The target was a bacterial RNA 2',3'-cyclic phosphodiesterase.

Target sequence: MARRFFVGIELGELAKGEVLRVQGELGKRAGDVYHLVEEEKLHLTLYFCGDTDEAAMVAIGDRIGGMDLSGFDVRLDGLKRLPADDVPKVLAIGVRSAGRELAKLQQRVHDVCFGLSAVQEIRPYTPHVTFARLSRGVPSNAKIVKRSLAALGEITSVEWSVSEVVVWASEEGRYEVVRRIGLVAL

Starting minibinder sequence: MEELIKKIDKMTNEELDEFYDDVHDDVYESGLDDLLNAFPSQVENVSLREWLKALVEYVHDYREKSQ

Computed backbone of the complex, before any changes:
Amino acid sequence: MARRFFVGIELGELAKGEVLRVQGELGKRAGDVYHLVEEEKLHLTLYFCGDTDEAAMVAIGDRIGGMDLSGFDVRLDGLKRLPADDVPKVLAIGVRSAGRELAKLQQRVHDVCFGLSAVQEIRPYTPHVTFARLSRGVPSNAKIVKRSLAALGEITSVEWSVSEVVVWASEEGRYEVVRRIGLVAL
Amino acid sequence: MEELIKKIDKMTNEELDEFYDDVHDDVYESGLDDLLNAFPSQVENVSLREWLKALVEYVHDYREKSQ
């Protein structure tokens, strides 16, 4: 299996704790219906580069490292149901910044990656942390799923500071950090 | 890809659910869960049919350019 790359943001420890709490609640209520994303794979993607060659990934990292962007705060921003049906196929938690800081970072990373990556992403960016997927072969029961999702309650809007951009490699079902790129300290 | 999109347009809701299971199995067995994690969210109010069209195009685009 070829090694793939993506560029993203790590969750802060307290934010990850809230995602894990939500996963625990989902597991209690709908554990046979949803498969939980492993803790070490929880992240916020900025750009999926795919099987871009390693020299191009070095160039991407160098270009991102040359950007003049300051760190900023983000927060968890509620449950996302994908699609927004009674039995969503994917469950995620939204992420937002107070202003346009996250959108600006993503746009700059996108512009660097689009020109160098094997993948040319043209779809709109919606920041999210995927935390569960619908299990295969499980019959949908909209009442039970709807009740289980409502019972998750309000997701705490945990805030954390984004101080770096991370380049991950994905290989054989494992993620490895291959580069950390610091943002300018405030 | 146009023929697959036309097939999705004609599927019943039950067929769409079954089709998602097939796509998920194919992506999982190919080791592409990282691709699925990166799949850009659509606006929350899209239907399963429209979401599946976007997903199959996303997977297809990746496979065309990578392999």

All structures and outcomes here came from computational models of the interface, and none was measured in the lab.

## Trial 1: Glu44Asn

Glu44, in a binder loop, rested against target Lys80 and shared a backbone hydrogen bond with target Ala84. With asparagine in its place, the design ranked far lower than the starting sequence, and no reliable bound pose emerged. Asparagine can make the same backbone bond, so the loss may reflect its shorter reach or the missing negative charge beside the lysine.

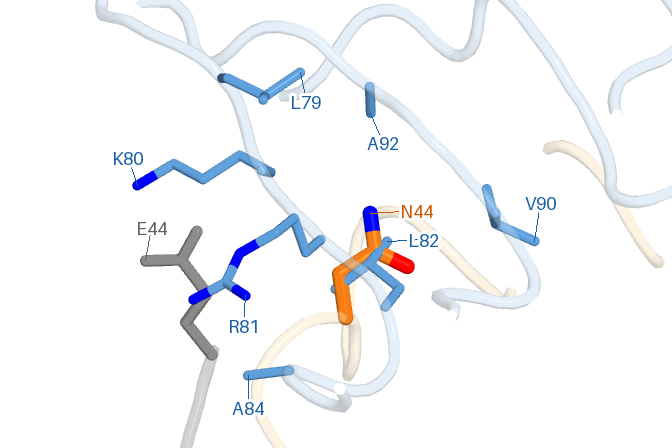
Glu44Asn overlaid on the earlier pose near target Lys80 and Ala84, with the old side chain in gray, the new one in orange and target residues in blue. Only one of the repeated predictions is pictured each time, with dashes for its possible hydrogen bonds; some don't hold up in repeat predictions, and the text doesn't count them.

## Trial 2: Asp17Asn

In the binder's second helix, Asp17 formed a salt bridge with target Lys89. Predicted binding was much weaker with asparagine than in the starting design, and the binder's placement became uncertain. Because this substitution nearly preserves shape while removing charge, the attraction to the lysine was probably what mattered.

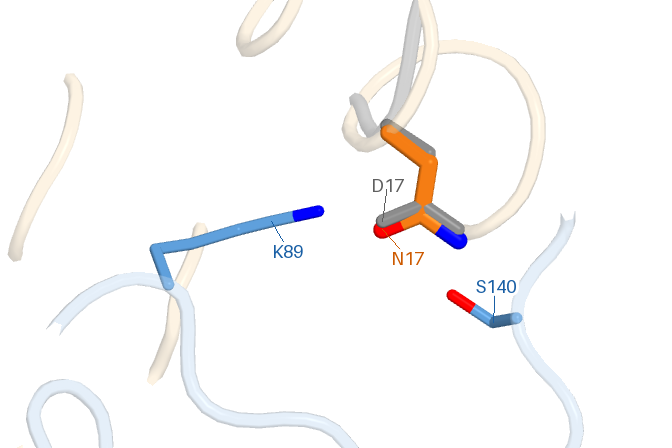
Asp17Asn superimposed on the earlier pose, beside target Lys89 and Ser140.

## Trial 3: Ser41Asp

Ser41, in the binder's third helix, lay against target Leu82 and Thr126. The aspartate variant underperformed the starting design in silico by a wide margin and had no dependable pose. A charged group is costly to pull out of water, which may have made it a poor neighbor for the leucine.

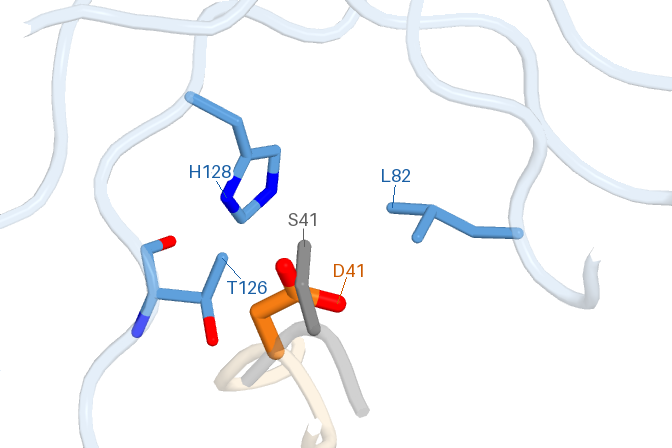
Ser41Asp with target Leu82, Thr126 and His128.

## Trial 4: Asp33Ser + Ser41Leu

Both substitutions fell in the binder's third helix, where Asp33 made a salt bridge with target Lys41 and Ser41 touched target Leu82 and Thr126. Computed binding went down sharply, leaving the starting sequence as the best design so far. The variant could not be placed with confidence. The lost charge pair or leucine's extra bulk could have been responsible, but this trial did not separate them.

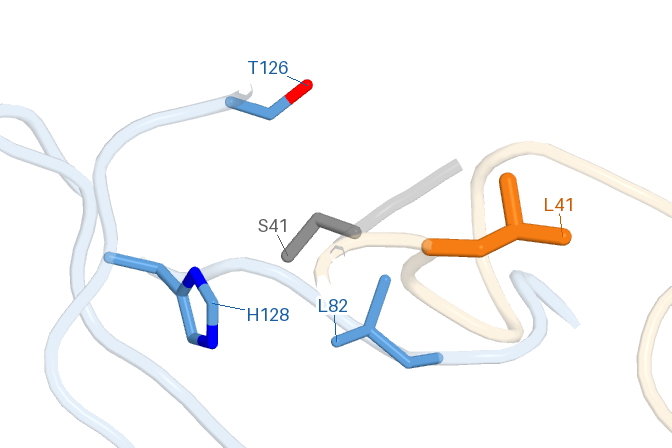
Ser41Leu laid over the earlier pose, near target Leu82, Thr126 and His128.

## Trial 5: Asp34Glu

Asp34, also in the binder's third helix, sat among target Arg4, Phe48, Ser170 and Tyr175, with a salt bridge to the arginine and a hydrogen bond to the serine. Lengthening it to glutamate gave a design that ranked higher than the start, and the substitution was carried forward.

Glu34 kept those interactions and also reached target Phe6, while binder Glu44 lost its contact with target Lys80. The extra methylene group probably filled this aromatic patch better without giving up the charge pair.

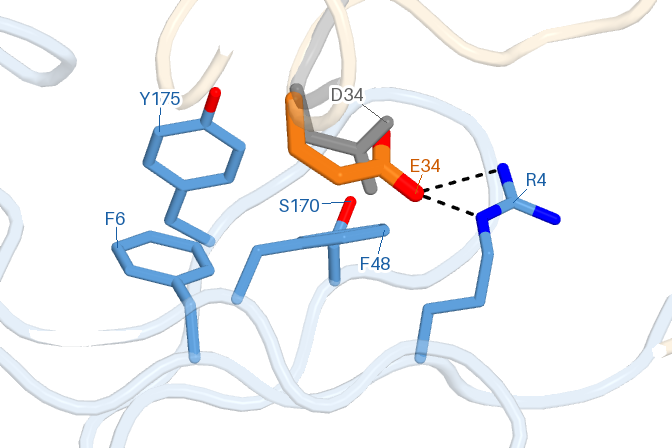
Asp34Glu among target Arg4, Phe6, Phe48, Ser170 and Tyr175.

## Trial 6: Gly31Asp + Ser47Trp + Trp51Thr

In the binder's loops, Gly31 hydrogen-bonded through its backbone to target Arg4, and Ser47 only grazed target Pro83 and Asp85. Trp51, in the fourth helix, nestled against target Leu82, Pro83, Lys89 and Val90. Replacing all three made predicted binding far weaker than in the best design so far, with no trustworthy pose.

Threonine would cover much less of that largely nonpolar surface. Still, losing a flexible glycine or adding a bulky loop residue could also have hurt.

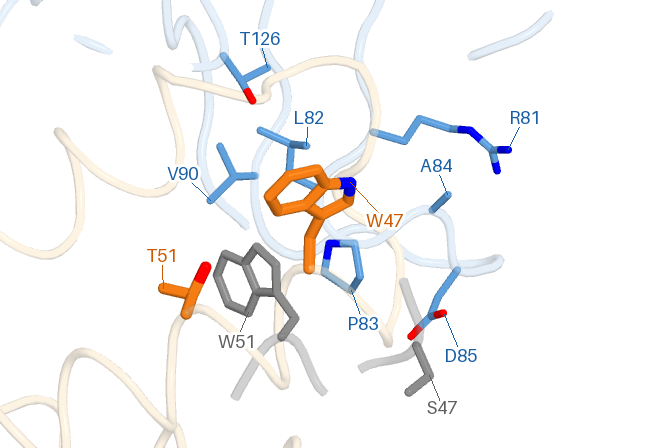
Trp51Thr and Ser47Trp overlaid on the earlier pose, with target Leu82, Pro83, Asp85 and Val90.

## Trial 7: Gln42Arg

The binder's loop residue Gln42 had no consistent contact with the target. Arginine here ranked far below the best design so far and left the binding arrangement unresolved. The contacts did not explain the drop, though a longer, charged side chain may not have suited the loop's surroundings in this design.

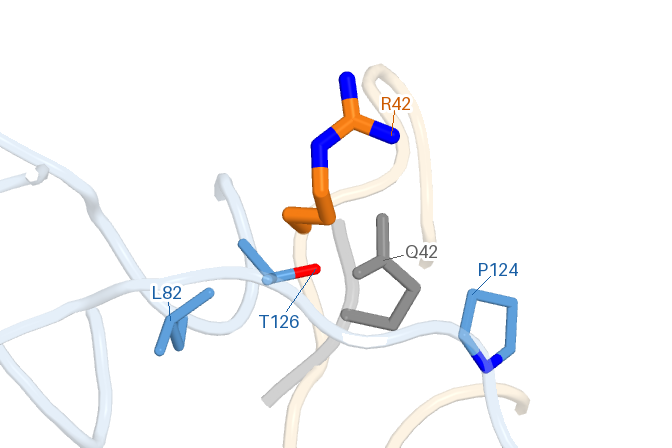
Gln42Arg with target Leu82, Pro124 and Thr126.

## Trial 8: Glu44Tyr + Tyr62Ala

By now binder Glu44 had no stable target partner. Tyr62, in the binder's fourth helix, lay against target Phe48, Gly50 and Val119 and hydrogen-bonded to target Asp51. The double substitution greatly underperformed the best design so far in silico, and no convincing complex formed in the model.

Alanine offers neither tyrosine's ring nor its hydroxyl, a plausible cause. However, changing position 44 alone had already been costly in trial 1, so either substitution might have contributed.

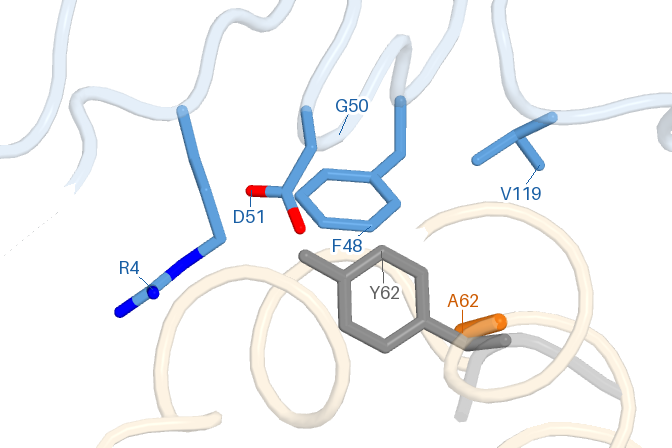
Tyr62Ala superimposed on the earlier pose, near target Phe48, Gly50, Asp51 and Val119.

## Trial 9: Pro40Glu + Ser41Asn

At the end of the binder's third helix, Pro40 leaned on target Arg123 and Ser41 just brushed target Leu82. Computed binding went up with glutamate and asparagine in their places, and both joined Glu34 in the best design so far.

Glu40 formed a salt bridge with target Arg133, touched target Val90, and hydrogen-bonded to target Thr130 and, through its own backbone, to target His128. Asn41 lay against target Tyr125 and hydrogen-bonded to the target backbone at Thr126 and His128. Binder Asp33 and Glu34 also gained hydrogen bonds to target Tyr175, while binder Tyr62 lost touch with target Gly50.

The new polar network probably drove the gain, although neither substitution was tested alone. Unlike the aspartate and leucine tried at position 41, asparagine has a side chain that can donate hydrogen bonds, as can the original serine.

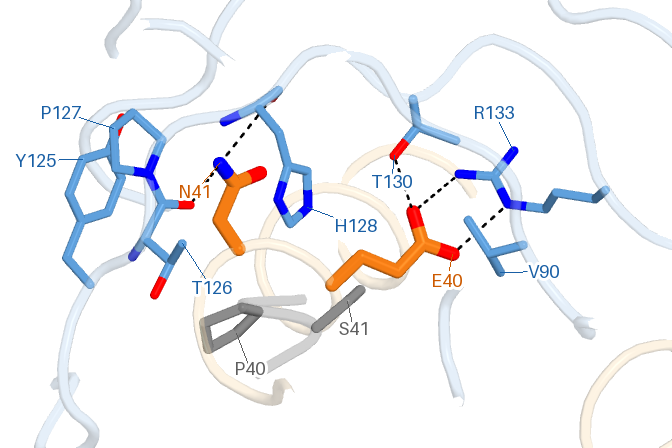
Pro40Glu + Ser41Asn with target Val90, Tyr125, Thr126, His128, Thr130 and Arg133.

## Trial 10: His24Ile + Tyr28Phe

His24 and Tyr28, in the binder's second helix, made only glancing contact with target Arg133, and Tyr28 also skimmed target His35. Making both more hydrophobic left predicted binding about the same, and the pair was not kept.

Ile24 found no lasting partner, while Phe28 settled against target Arg133. Elsewhere, binder Asn41 rearranged its hydrogen bonds and some contact with target Tyr175 was lost, so gains and losses may have canceled.

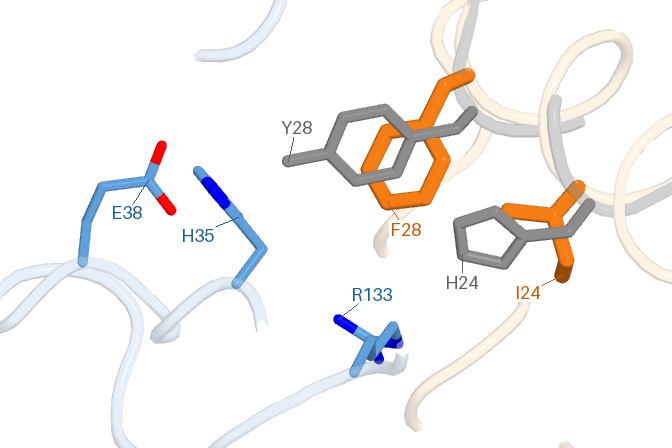
His24Ile + Tyr28Phe near target His35, Glu38 and Arg133.

## Trial 11: Phe19Tyr + His24Arg + Gln42Arg

In the binder's second helix, Phe19 had no regular target contact and His24 lightly touched target Arg133. Binder Gln42 now hydrogen-bonded to target Glu121 and rested on target Arg123. The triple variant outperformed the best design so far in silico, and all three substitutions were retained.

Tyr19 remained without a steady partner, and Arg24 hydrogen-bonded to the backbone of target Leu134. Arg42 stretched along target Glu121, Arg123 and Tyr125 and bonded to the target backbone at Leu46 and Arg123. Some contacts elsewhere disappeared, including binder Asp25's packing against target Arg136.

Gln42Arg had fared very poorly in trial 7. The intervening changes at positions 40 and 41 may have positioned the loop to use arginine's reach, although the accompanying substitutions could also account for the difference.

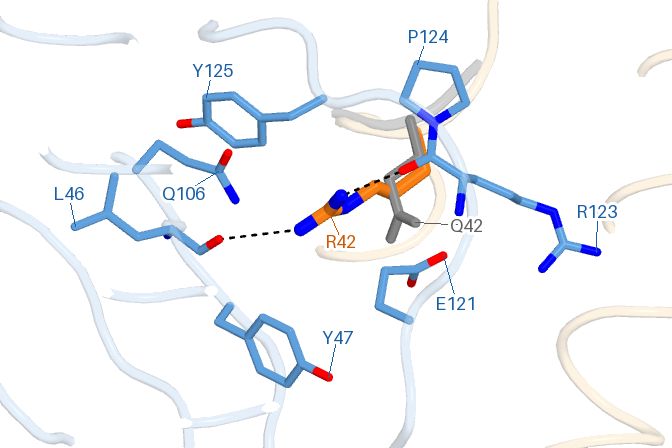
Gln42Arg among target Leu46, Glu121, Arg123 and Tyr125.

## Trial 12: Asp17Glu + Arg42Ser + Tyr58Phe

Binder Asp17 paired with target Lys89 and hydrogen-bonded to target Ser140, while Arg42 held the contacts just described. Tyr58, in the binder's fourth helix, lay against target Glu121 and Arg123 and hydrogen-bonded to the glutamate. With all three replaced, the design ranked far lower than the best design so far and lacked a reliable pose.

Serine cannot match arginine's reach, and phenylalanine lacks tyrosine's hydroxyl, so the network around target Glu121 may have unraveled. The longer acid at position 17 could also have fitted poorly.

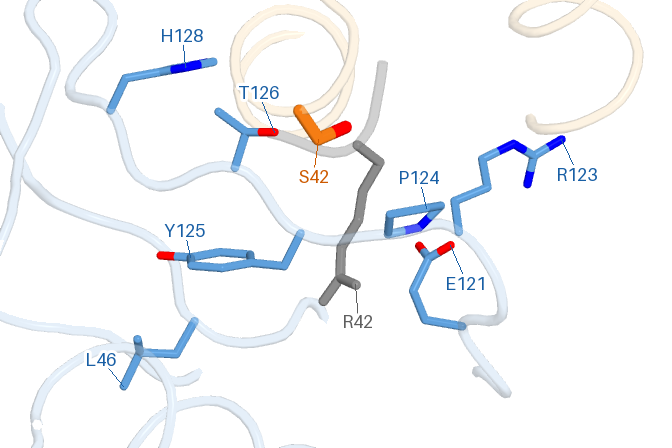
Arg42Ser laid over the earlier pose, with target Leu46, Glu121, Arg123 and Tyr125.

## Trial 13: Leu32Gln

Leu32, in the loop before the binder's third helix, rested against target Arg4. Computed binding was essentially unchanged with glutamine, so leucine stayed. Gln32 touched the same arginine, with a few contacts shifting elsewhere, which suggested that this position did not require a strictly hydrophobic side chain.

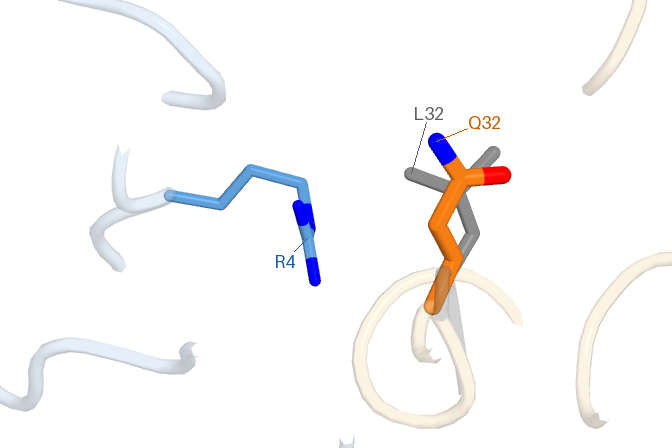
Leu32Gln beside target Arg4.

## Trial 14: Glu34Trp

In the best design so far, Glu34 was tucked against target Phe6, Phe48 and Tyr175. Tryptophan made predicted binding much weaker.

Trp34 instead contacted target Arg4, Phe48 and Gly50, and its binder neighbor Asp33 lost both the salt bridge to target Lys41 and the hydrogen bond to target Tyr175. Binder Arg24 also came close to target Arg136, another positive charge. The large ring apparently displaced nearby interactions at a site that had accommodated both aspartate and glutamate.

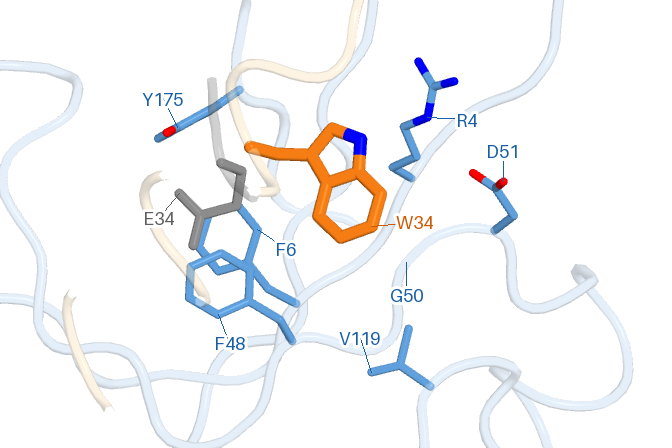
Glu34Trp with target Arg4, Phe6, Phe48, Gly50 and Tyr175.

## Trial 15: Asp33Val

Binder Asp33 made a salt bridge with target Lys41 and a hydrogen bond with target Tyr175. Valine sent computed binding far below that of the best design so far, and the pose became uncertain. Its nonpolar side chain can make neither interaction. Together with trial 4, which also removed this aspartate, the result pointed to a need for negative charge here.

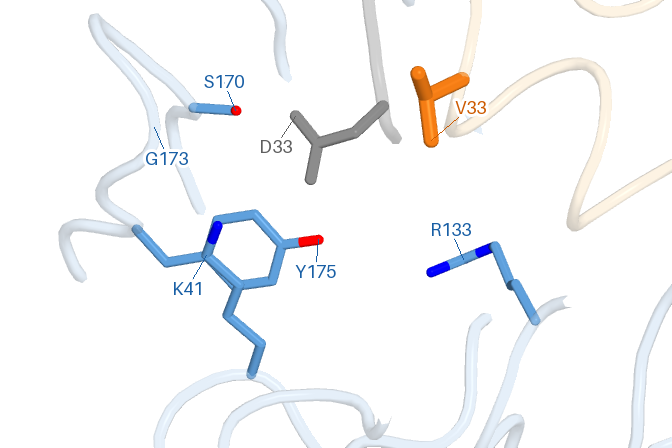
Asp33Val near target Lys41, Arg133, Ser170 and Tyr175.

## Trial 16: Trp51Phe

At this stage, Trp51 in the binder's fourth helix sat against target Leu82 and Pro83. The phenylalanine variant ranked higher than the best design so far and was kept.

Phe51 touched the same residues, so the contacts alone did not explain the gain. A smaller aromatic ring may have fitted more comfortably while preserving nonpolar coverage that the threonine of trial 6 could not supply.

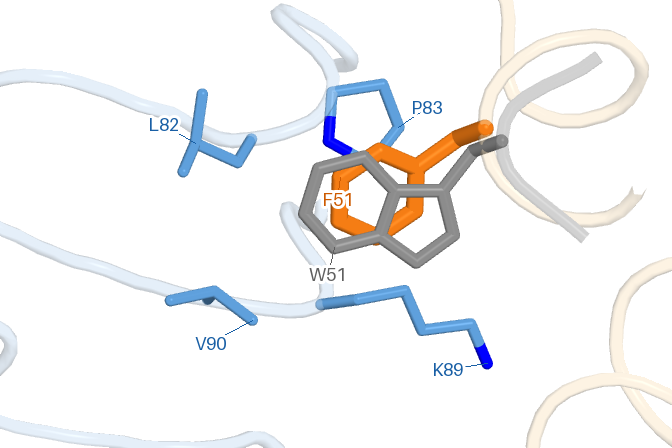
Trp51Phe with target Leu82, Pro83, Lys89 and Val90.

## The final design and what the target favors

The best design overall carried Phe19Tyr + His24Arg + Asp34Glu + Pro40Glu + Ser41Asn + Gln42Arg + Trp51Phe. It ranked far higher than the start, and its interface was predicted with confidence.

Final sequence: MEELIKKIDKMTNEELDEYYDDVRDDVYESGLDELLNAFENRVENVSLREFLKALVEYVHDYREKSQ

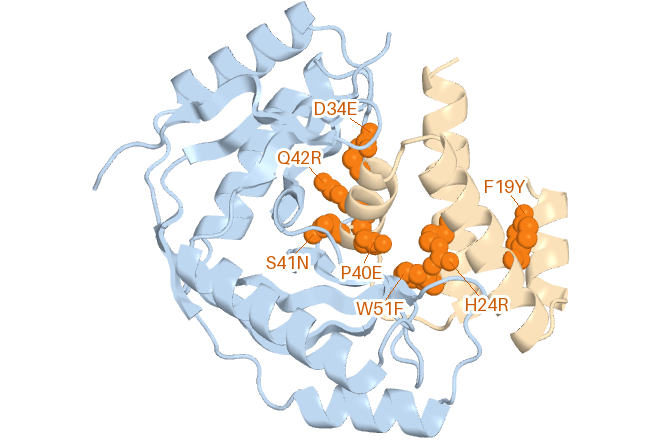
The final complex, with the target in pale blue, the binder in pale orange and side chains that differ from the start as orange spheres.

The predictions favored acidic binder residues facing the target's positive charges: Asp17 at target Lys89, Asp33 at target Lys41, Glu34 at target Arg4 and Glu40 at target Arg133. Single substitutions supported the first three, and position 34 showed that length mattered as well.

Along the target's exposed backbone, the models favored hydrogen-bond donors, namely binder Arg24, Asn41 and Arg42. These, like Glu40, improved the ranking only as parts of combinations, and Arg42 appeared to depend on the rest of the sequence. Aromatic binder residues completed the interface, with Phe51 preferred over tryptophan at target Leu82 and Pro83, Tyr58 beside target Glu121, and Tyr62 against target Phe48 and Val119.

Binder positions 28 and 32 tolerated the changes tried. The predictions argued against neutralizing Asp17 or Asp33, putting tryptophan at 34, or placing aspartate at 41 or asparagine at 44. With less certainty, because other substitutions came along, they also disfavored trading the rings at 51 and 62 for small side chains.